A two-helix minibinder against a TetR/AcrR family regulator

A proline sat within a helix on the target's surface, offering a small, rigid, nonpolar ring right beside an aspartate. It belonged to a TetR/AcrR family transcriptional regulator C-terminal domain-containing protein from Tissierellia, and the design set against it was a 64-residue minibinder. Every structure and every effect on binding described here was computed, not measured.

The target sequence: MSQKKIDIKNKLAQSFKEQMLKHPFEKITIKMITDDAGVIRPTFYNYYQDKNAVFENILKEELFDPLYALVDIGMEREAIRMIFTYFGKNQEFYNRAFKTTGQNSFEEILVNMLTEFLFHIFDKRSKKINNSVKSLSNKDIAVYYTVGLVYVLKIWMLQNSNNDNSIDKIIDAYHFLVSHSLTDIFEID

The starting binder: SEEERREEMIKKVKEAIKEIEEELEELEEERDRSGGEEREEIEREMKVLRIVLGFLKQILLELM

Predicted starting complex, target first:
Amino acid sequence: MSQKKIDIKNKLAQSFKEQMLKHPFEKITIKMITDDAGVIRPTFYNYYQDKNAVFENILKEELFDPLYALVDIGMEREAIRMIFTYFGKNQEFYNRAFKTTGQNSFEEILVNMLTEFLFHIFDKRSKKINNSVKSLSNKDIAVYYTVGLVYVLKIWMLQNSNNDNSIDKIIDAYHFLVSHSLTDIFEID
Amino acid sequence: SEEERREEMIKKVKEAIKEIEEELEELEEERDRSGGEEREEIEREMKVLRIVLGFLKQILLELM
């Protein structure tokens, strides 16, 4: 039973990935996914609430479960590199995924999952967050940095086509941006 | 120095790779003795660790 369920869940995710490479997200029907996977339409809903939930599952299994494992072995400083490496290896799919719009878009799903991951790192470090801005919660601050990260990631994917050193450069740029104030960056006289 | 930081990173990555490889060997033995849901949980953990291992090996290759 459990092995058969995992096989079907994975077939549906693979079918969704293949459909995303051929069609806009909004044009992909549940029937298209299930026909390709060799199952009937109701079977999809045994595993996923909707098409957007397939993005969440793919991210969980292929990126976030590894990211949490990376933290568990004390390598959390490499998390940003793992994120960029993953998206760099899957550019065609994720460039299309970033085009989704509306409620619960791919970008919204990614921001939520990255925010949760960042919060996990903060909690594990058990440092009190120095938050002197009372109008923003610690979660609001985490979202702020996550949105910045996602923006840099999107720019990098649009620009990165065949540059072997591009991942190191964009990681350095991101670290520079998050560690300096605007007045530092613009060198105000 | 930059060379000292690089050497420290290489050492840290090599230690992490060794730790994961040892854990995978232990999980393979546990998997082979397990069935049902326990076996599937072990297989899922192994899949995640193999992803992390591939990532660390890529880092090591680029540092060396």

The binder's second helix made most of the initial contacts. Its Val48, Ile51 and Val52 gathered around that proline, the target's Pro66, while its Phe55 lay against the target's Leu70, Glu78, Arg81 and Met82. Each candidate was made from the best design so far, the incumbent, and compared with it.

The first candidate put leucine in place of the binder's Glu40 and lysine in place of Phe55, and was predicted to bind far worse. Glu40 had hydrogen-bonded to the target's Ser2, which a leucine side chain cannot do, and lysine brought a positive charge to the ring's site beside the target's Arg81. No reliable complex emerged, and either change could have been responsible.

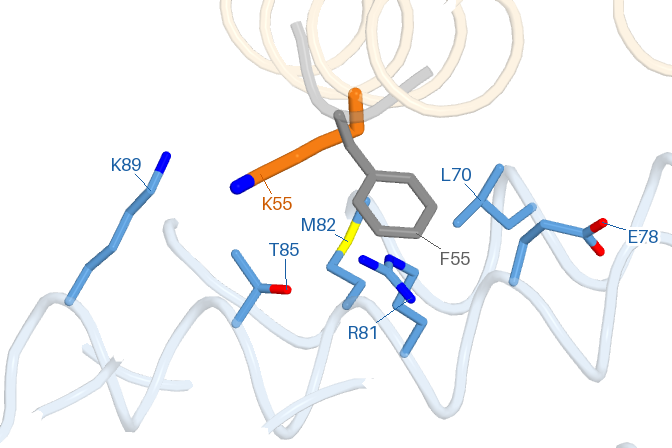
Lysine in place of Phe55 near the target's Leu70, Glu78, Arg81 and Met82, with the old side chain gray, the new one orange and target residues blue. Here and below, any dashes link polar atoms that lie close in one sampled model; only those that persist from model to model count as bonds in the text.

With leucine in place of Val48 and histidine in place of Phe55, the binder scored far below the incumbent. The model could not place it with confidence. Histidine is smaller and more polar than phenylalanine and may have suited the target's Leu70 and Met82 poorly, though the longer leucine at Pro66 was also a suspect.

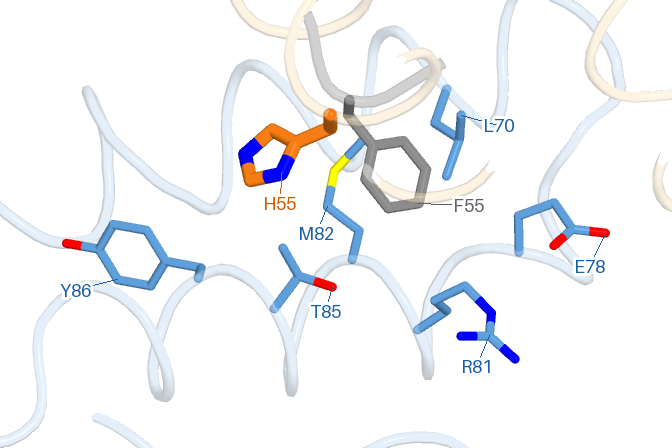
Histidine in place of Phe55, with the target's Leu70, Glu78, Arg81 and Met82.

Leucine in place of Val48, paired with isoleucine in place of Val52, gave a much lower predicted affinity. Both valines had touched the target's Pro66, and each replacement added just one carbon. The binding geometry became uncertain, perhaps because the fit around the proline left little spare room.

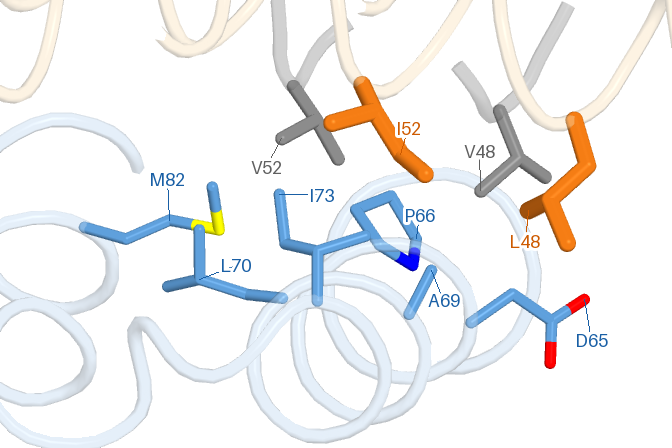
Leucine in place of Val48 and isoleucine in place of Val52, around the target's Asp65, Pro66 and Ala69.

Tryptophan in place of Val48, on its own, made the modelled interaction far weaker. Like valine, it rested on the target's Asp65 and Pro66, so the contacts did not explain the drop. Its bulk may have kept the helix from settling closely.

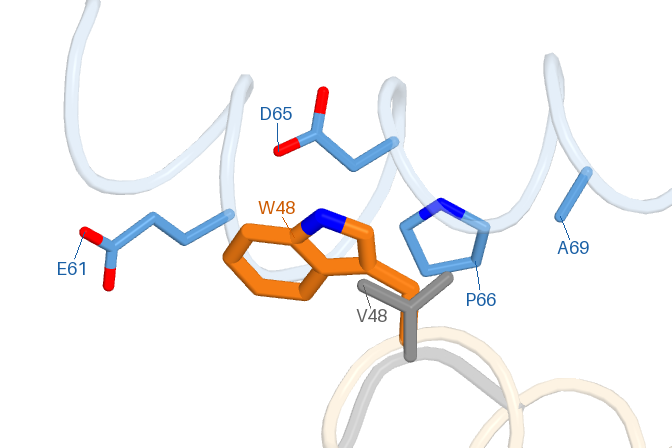
Tryptophan in place of Val48, beside the target's Asp65 and Pro66.

Histidine in place of Met9 and valine in place of Ile20, both on the first helix, came out ahead in the prediction. Met9 had simply leaned on the target's Glu78, whereas histidine hydrogen-bonded to it. Ile20 had only grazed the target's Ile73, but valine packed against it, as did the binder's Glu19 now. These gains apparently outweighed a new, like-charged approach of the binder's Lys12 to the target's Arg77. Neither change could be credited alone, and both were carried into the new incumbent.

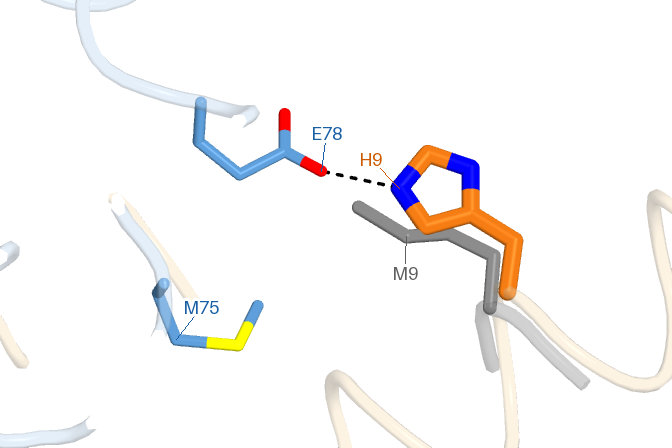
Histidine in place of Met9, with the target's Met75 and Glu78.

Tryptophan in place of Val52 together with lysine in place of Glu62 was predicted to bind much worse. The binder took up a different pose. Its residue 52 left the target's Pro66 for Met82, Thr85, Tyr86 and Lys89, and its residue 62 went from brushing the target's Arg81 to lying on Ile73. The large indole may not have fitted at the proline, although the charge reversal could also have contributed.

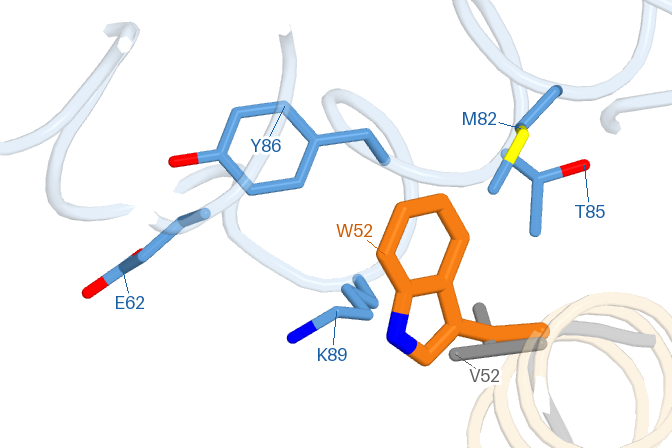
Tryptophan in place of Val52 near the target's Met82, Thr85, Tyr86 and Lys89, with the old binder laid onto the new pose.

Arginine in place of Lys14 left the predicted affinity about where it was. Neither side chain kept a steady hold on the target, and the charge was conserved. The binder's Glu40 picked up some packing against the target's Gln3, without evident benefit, and the incumbent stayed.

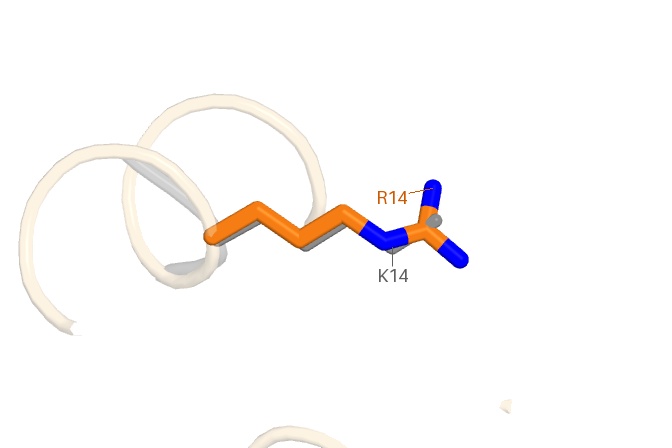
Arginine in place of Lys14, with no target residue near enough to be drawn.

A candidate with arginine in place of Glu40 and tyrosine in place of Leu56 fell far behind in the prediction. Glu40 had packed on the target's Ser2 and Ile6 and hydrogen-bonded to the backbone of Gln3, while Leu56 had skimmed the target's Leu70, Ile73 and Met75. No dependable pose remained to show what the replacements did.

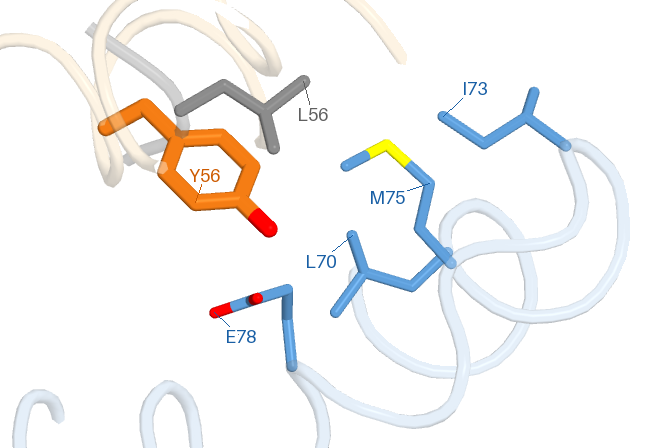
Tyrosine in place of Leu56, with the target's Leu70, Ile73, Met75 and Glu78.

Arginine in place of Leu56 scored far below the incumbent. Here a single change was enough to leave the complex unresolved. Although leucine had made only light contact, it faced a nonpolar patch of the target, where a long, charged side chain would probably be costly to bury.

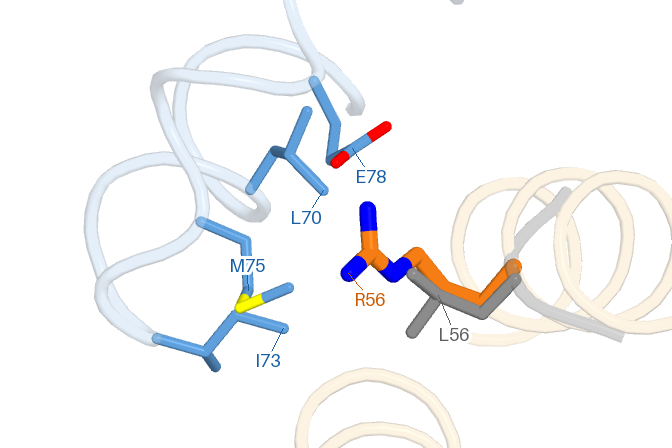
Arginine in place of Leu56, with the target's Leu70, Ile73, Met75 and Glu78.

Arginine in place of Glu40, this time alone, scored level with the incumbent and was not kept. It still lay against the target's Ser2 and Ile6, though the hydrogen bond to the Gln3 backbone was gone. This tolerance pointed to the binder's Tyr56 as the likely trouble in the earlier pair.

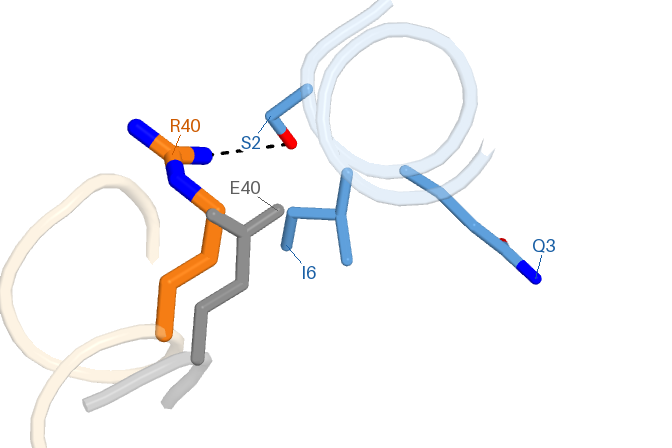
Arginine in place of Glu40, beside the target's Ser2, Gln3 and Ile6.

With aspartate in place of Glu40, the modelled interaction was essentially unchanged. The shorter acid hardly reached the target's Ser2, Gln3 and Ile6, suggesting that these contacts at the start of the target's chain counted for little. Glutamate stayed.

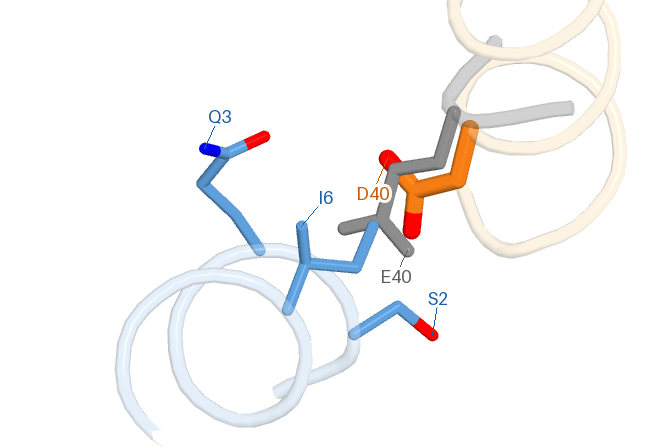
Aspartate in place of Glu40, beside the target's Ser2, Gln3 and Ile6.

Lysine in place of Glu19 was predicted to bind about as well as the incumbent, which was retained. Glutamate had packed on the target's Ile73 and lysine only brushed it, so neither that contact nor the sign of the charge seemed important.

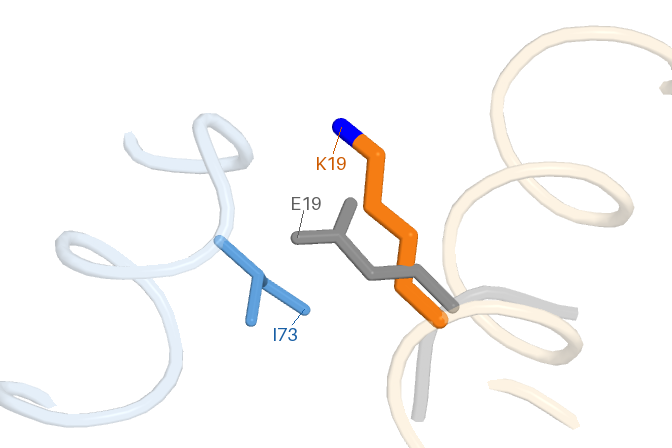
Lysine in place of Glu19, near the target's Ile73.

Tyrosine in place of Val20 and methionine in place of Val48 lowered the predicted affinity sharply. Tyrosine kept the contact with the target's Ile73 and hydrogen-bonded to the backbone of Ala69. Methionine reached Ala69 as well as Asp65 and Pro66, while the binder's Glu19 lost Ile73. The added contacts did not account for the result, but once again a larger residue at binder position 48 accompanied a steep loss.

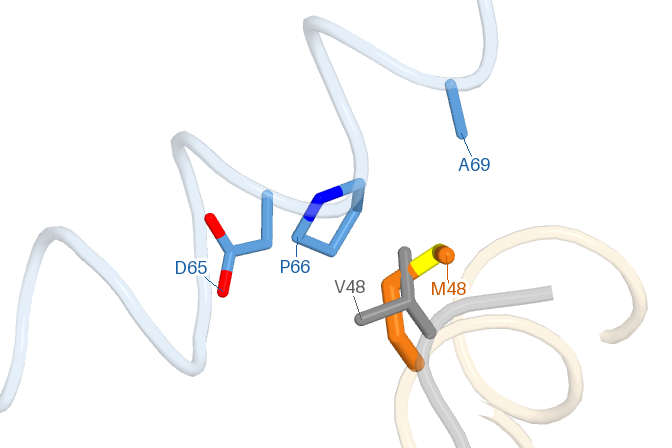
Methionine in place of Val48, with the target's Asp65, Pro66 and Ala69.

Asparagine in place of Glu37 and alanine in place of Val52 made the modelled interaction weaker. Binder position 37 had no lasting target contact in either form, whereas alanine gave up the target's Pro66 for Leu70. The binder's Phe55 gained the target's Thr85, its Leu56 settled on Leu70, and its Lys12 moved away from the target's Arg77. Uncovering part of the proline plausibly cost more than these shifts returned.

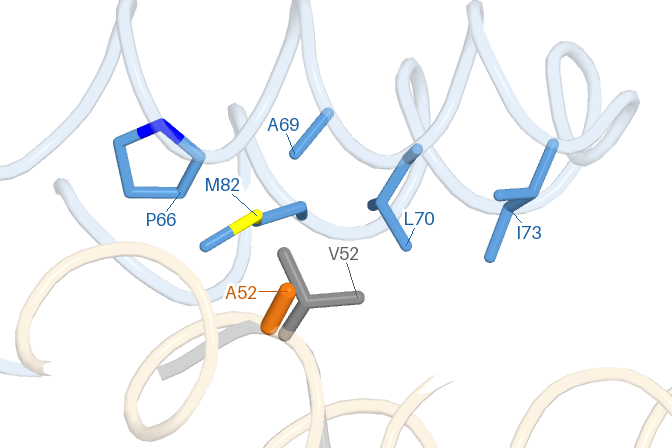
Alanine in place of Val52, with the target's Pro66, Ala69 and Leu70.

Tyrosine in place of Phe55 with isoleucine in place of Leu56 came out behind in the prediction. Tyrosine hydrogen-bonded to the backbone of the target's Glu78 and Met82 and packed on Arg81, Met82 and Thr85, but lost phenylalanine's packing on Leu70 and Glu78. Isoleucine sat against the target's Met75. Polar bonds may have been a poor trade for nonpolar contact, though the two changes were not separated.

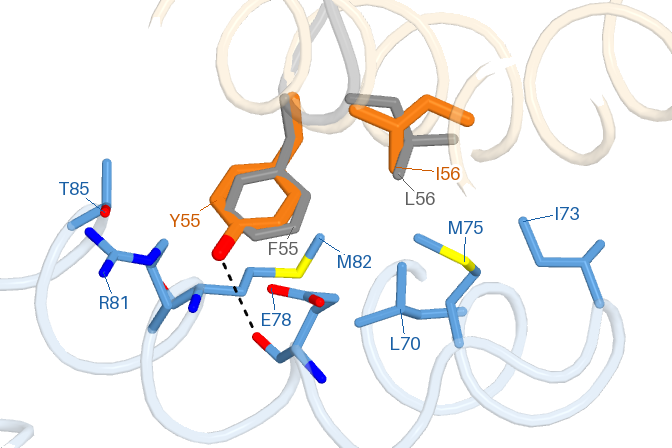
Tyrosine in place of Phe55 and isoleucine in place of Leu56, among the target's Leu70, Met75, Glu78, Arg81 and Met82.

Tyrosine in place of Arg44 was predicted to bind better. Arginine had scarcely touched the target's Ile6, while tyrosine packed on the target's Glu61 and Asp65 and hydrogen-bonded to Asp65. A ring able to lie along acidic side chains, with a hydroxyl to donate to a carboxylate, probably suited this edge of the site. The change was kept.

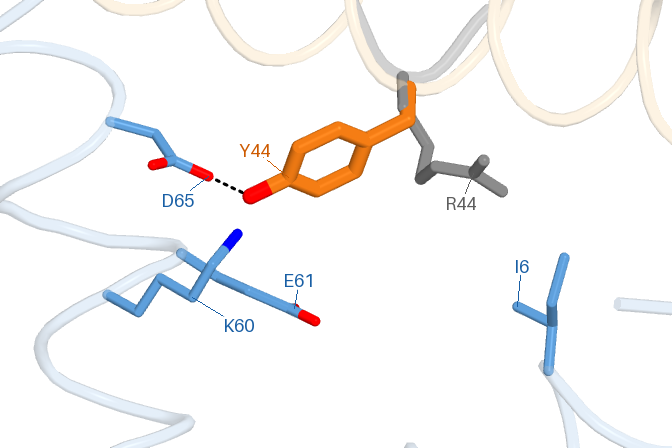
Tyrosine in place of Arg44, with the target's Ile6, Glu61 and Asp65.

That candidate was the best overall. It carried His9, Val20 and Tyr44, had a confidently modelled interface and was predicted to bind better than the starting design.

The final binder: SEEERREEHIKKVKEAIKEVEEELEELEEERDRSGGEEREEIEYEMKVLRIVLGFLKQILLELM

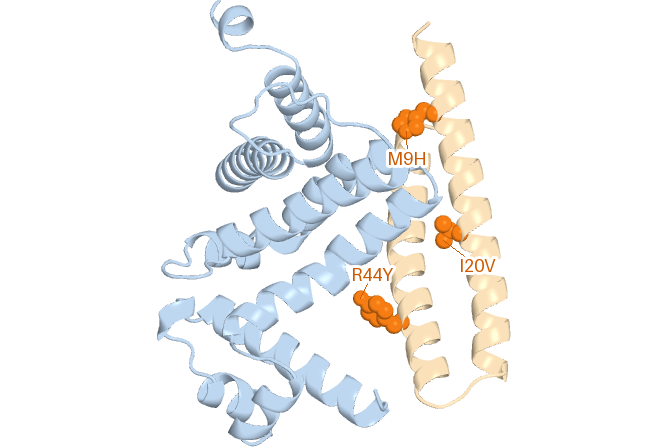
The whole final complex, with the target pale blue, the binder pale orange and the side chains that differ from the start as orange spheres.

The predictions favored a compact nonpolar core on the binder: Val48, Ile51 and Val52 around the target's Pro66, Phe55 against the target's Leu70, Glu78, Arg81 and Met82, and Ile59 alongside Glu78 and Arg81. At the margins they favored hydrogen-bonding rings facing the target's acids, namely Tyr44 at Asp65 and His9 at Glu78, the latter tested only together with Val20 at the target's Ile73. Binder positions 14, 19 and 40 tolerated other charged residues. The things to avoid were extra bulk at binder position 48 and arginine, or probably tyrosine, at 56. On the weaker evidence of paired changes, the predictions also argued against resizing Val52 or making Phe55 more polar.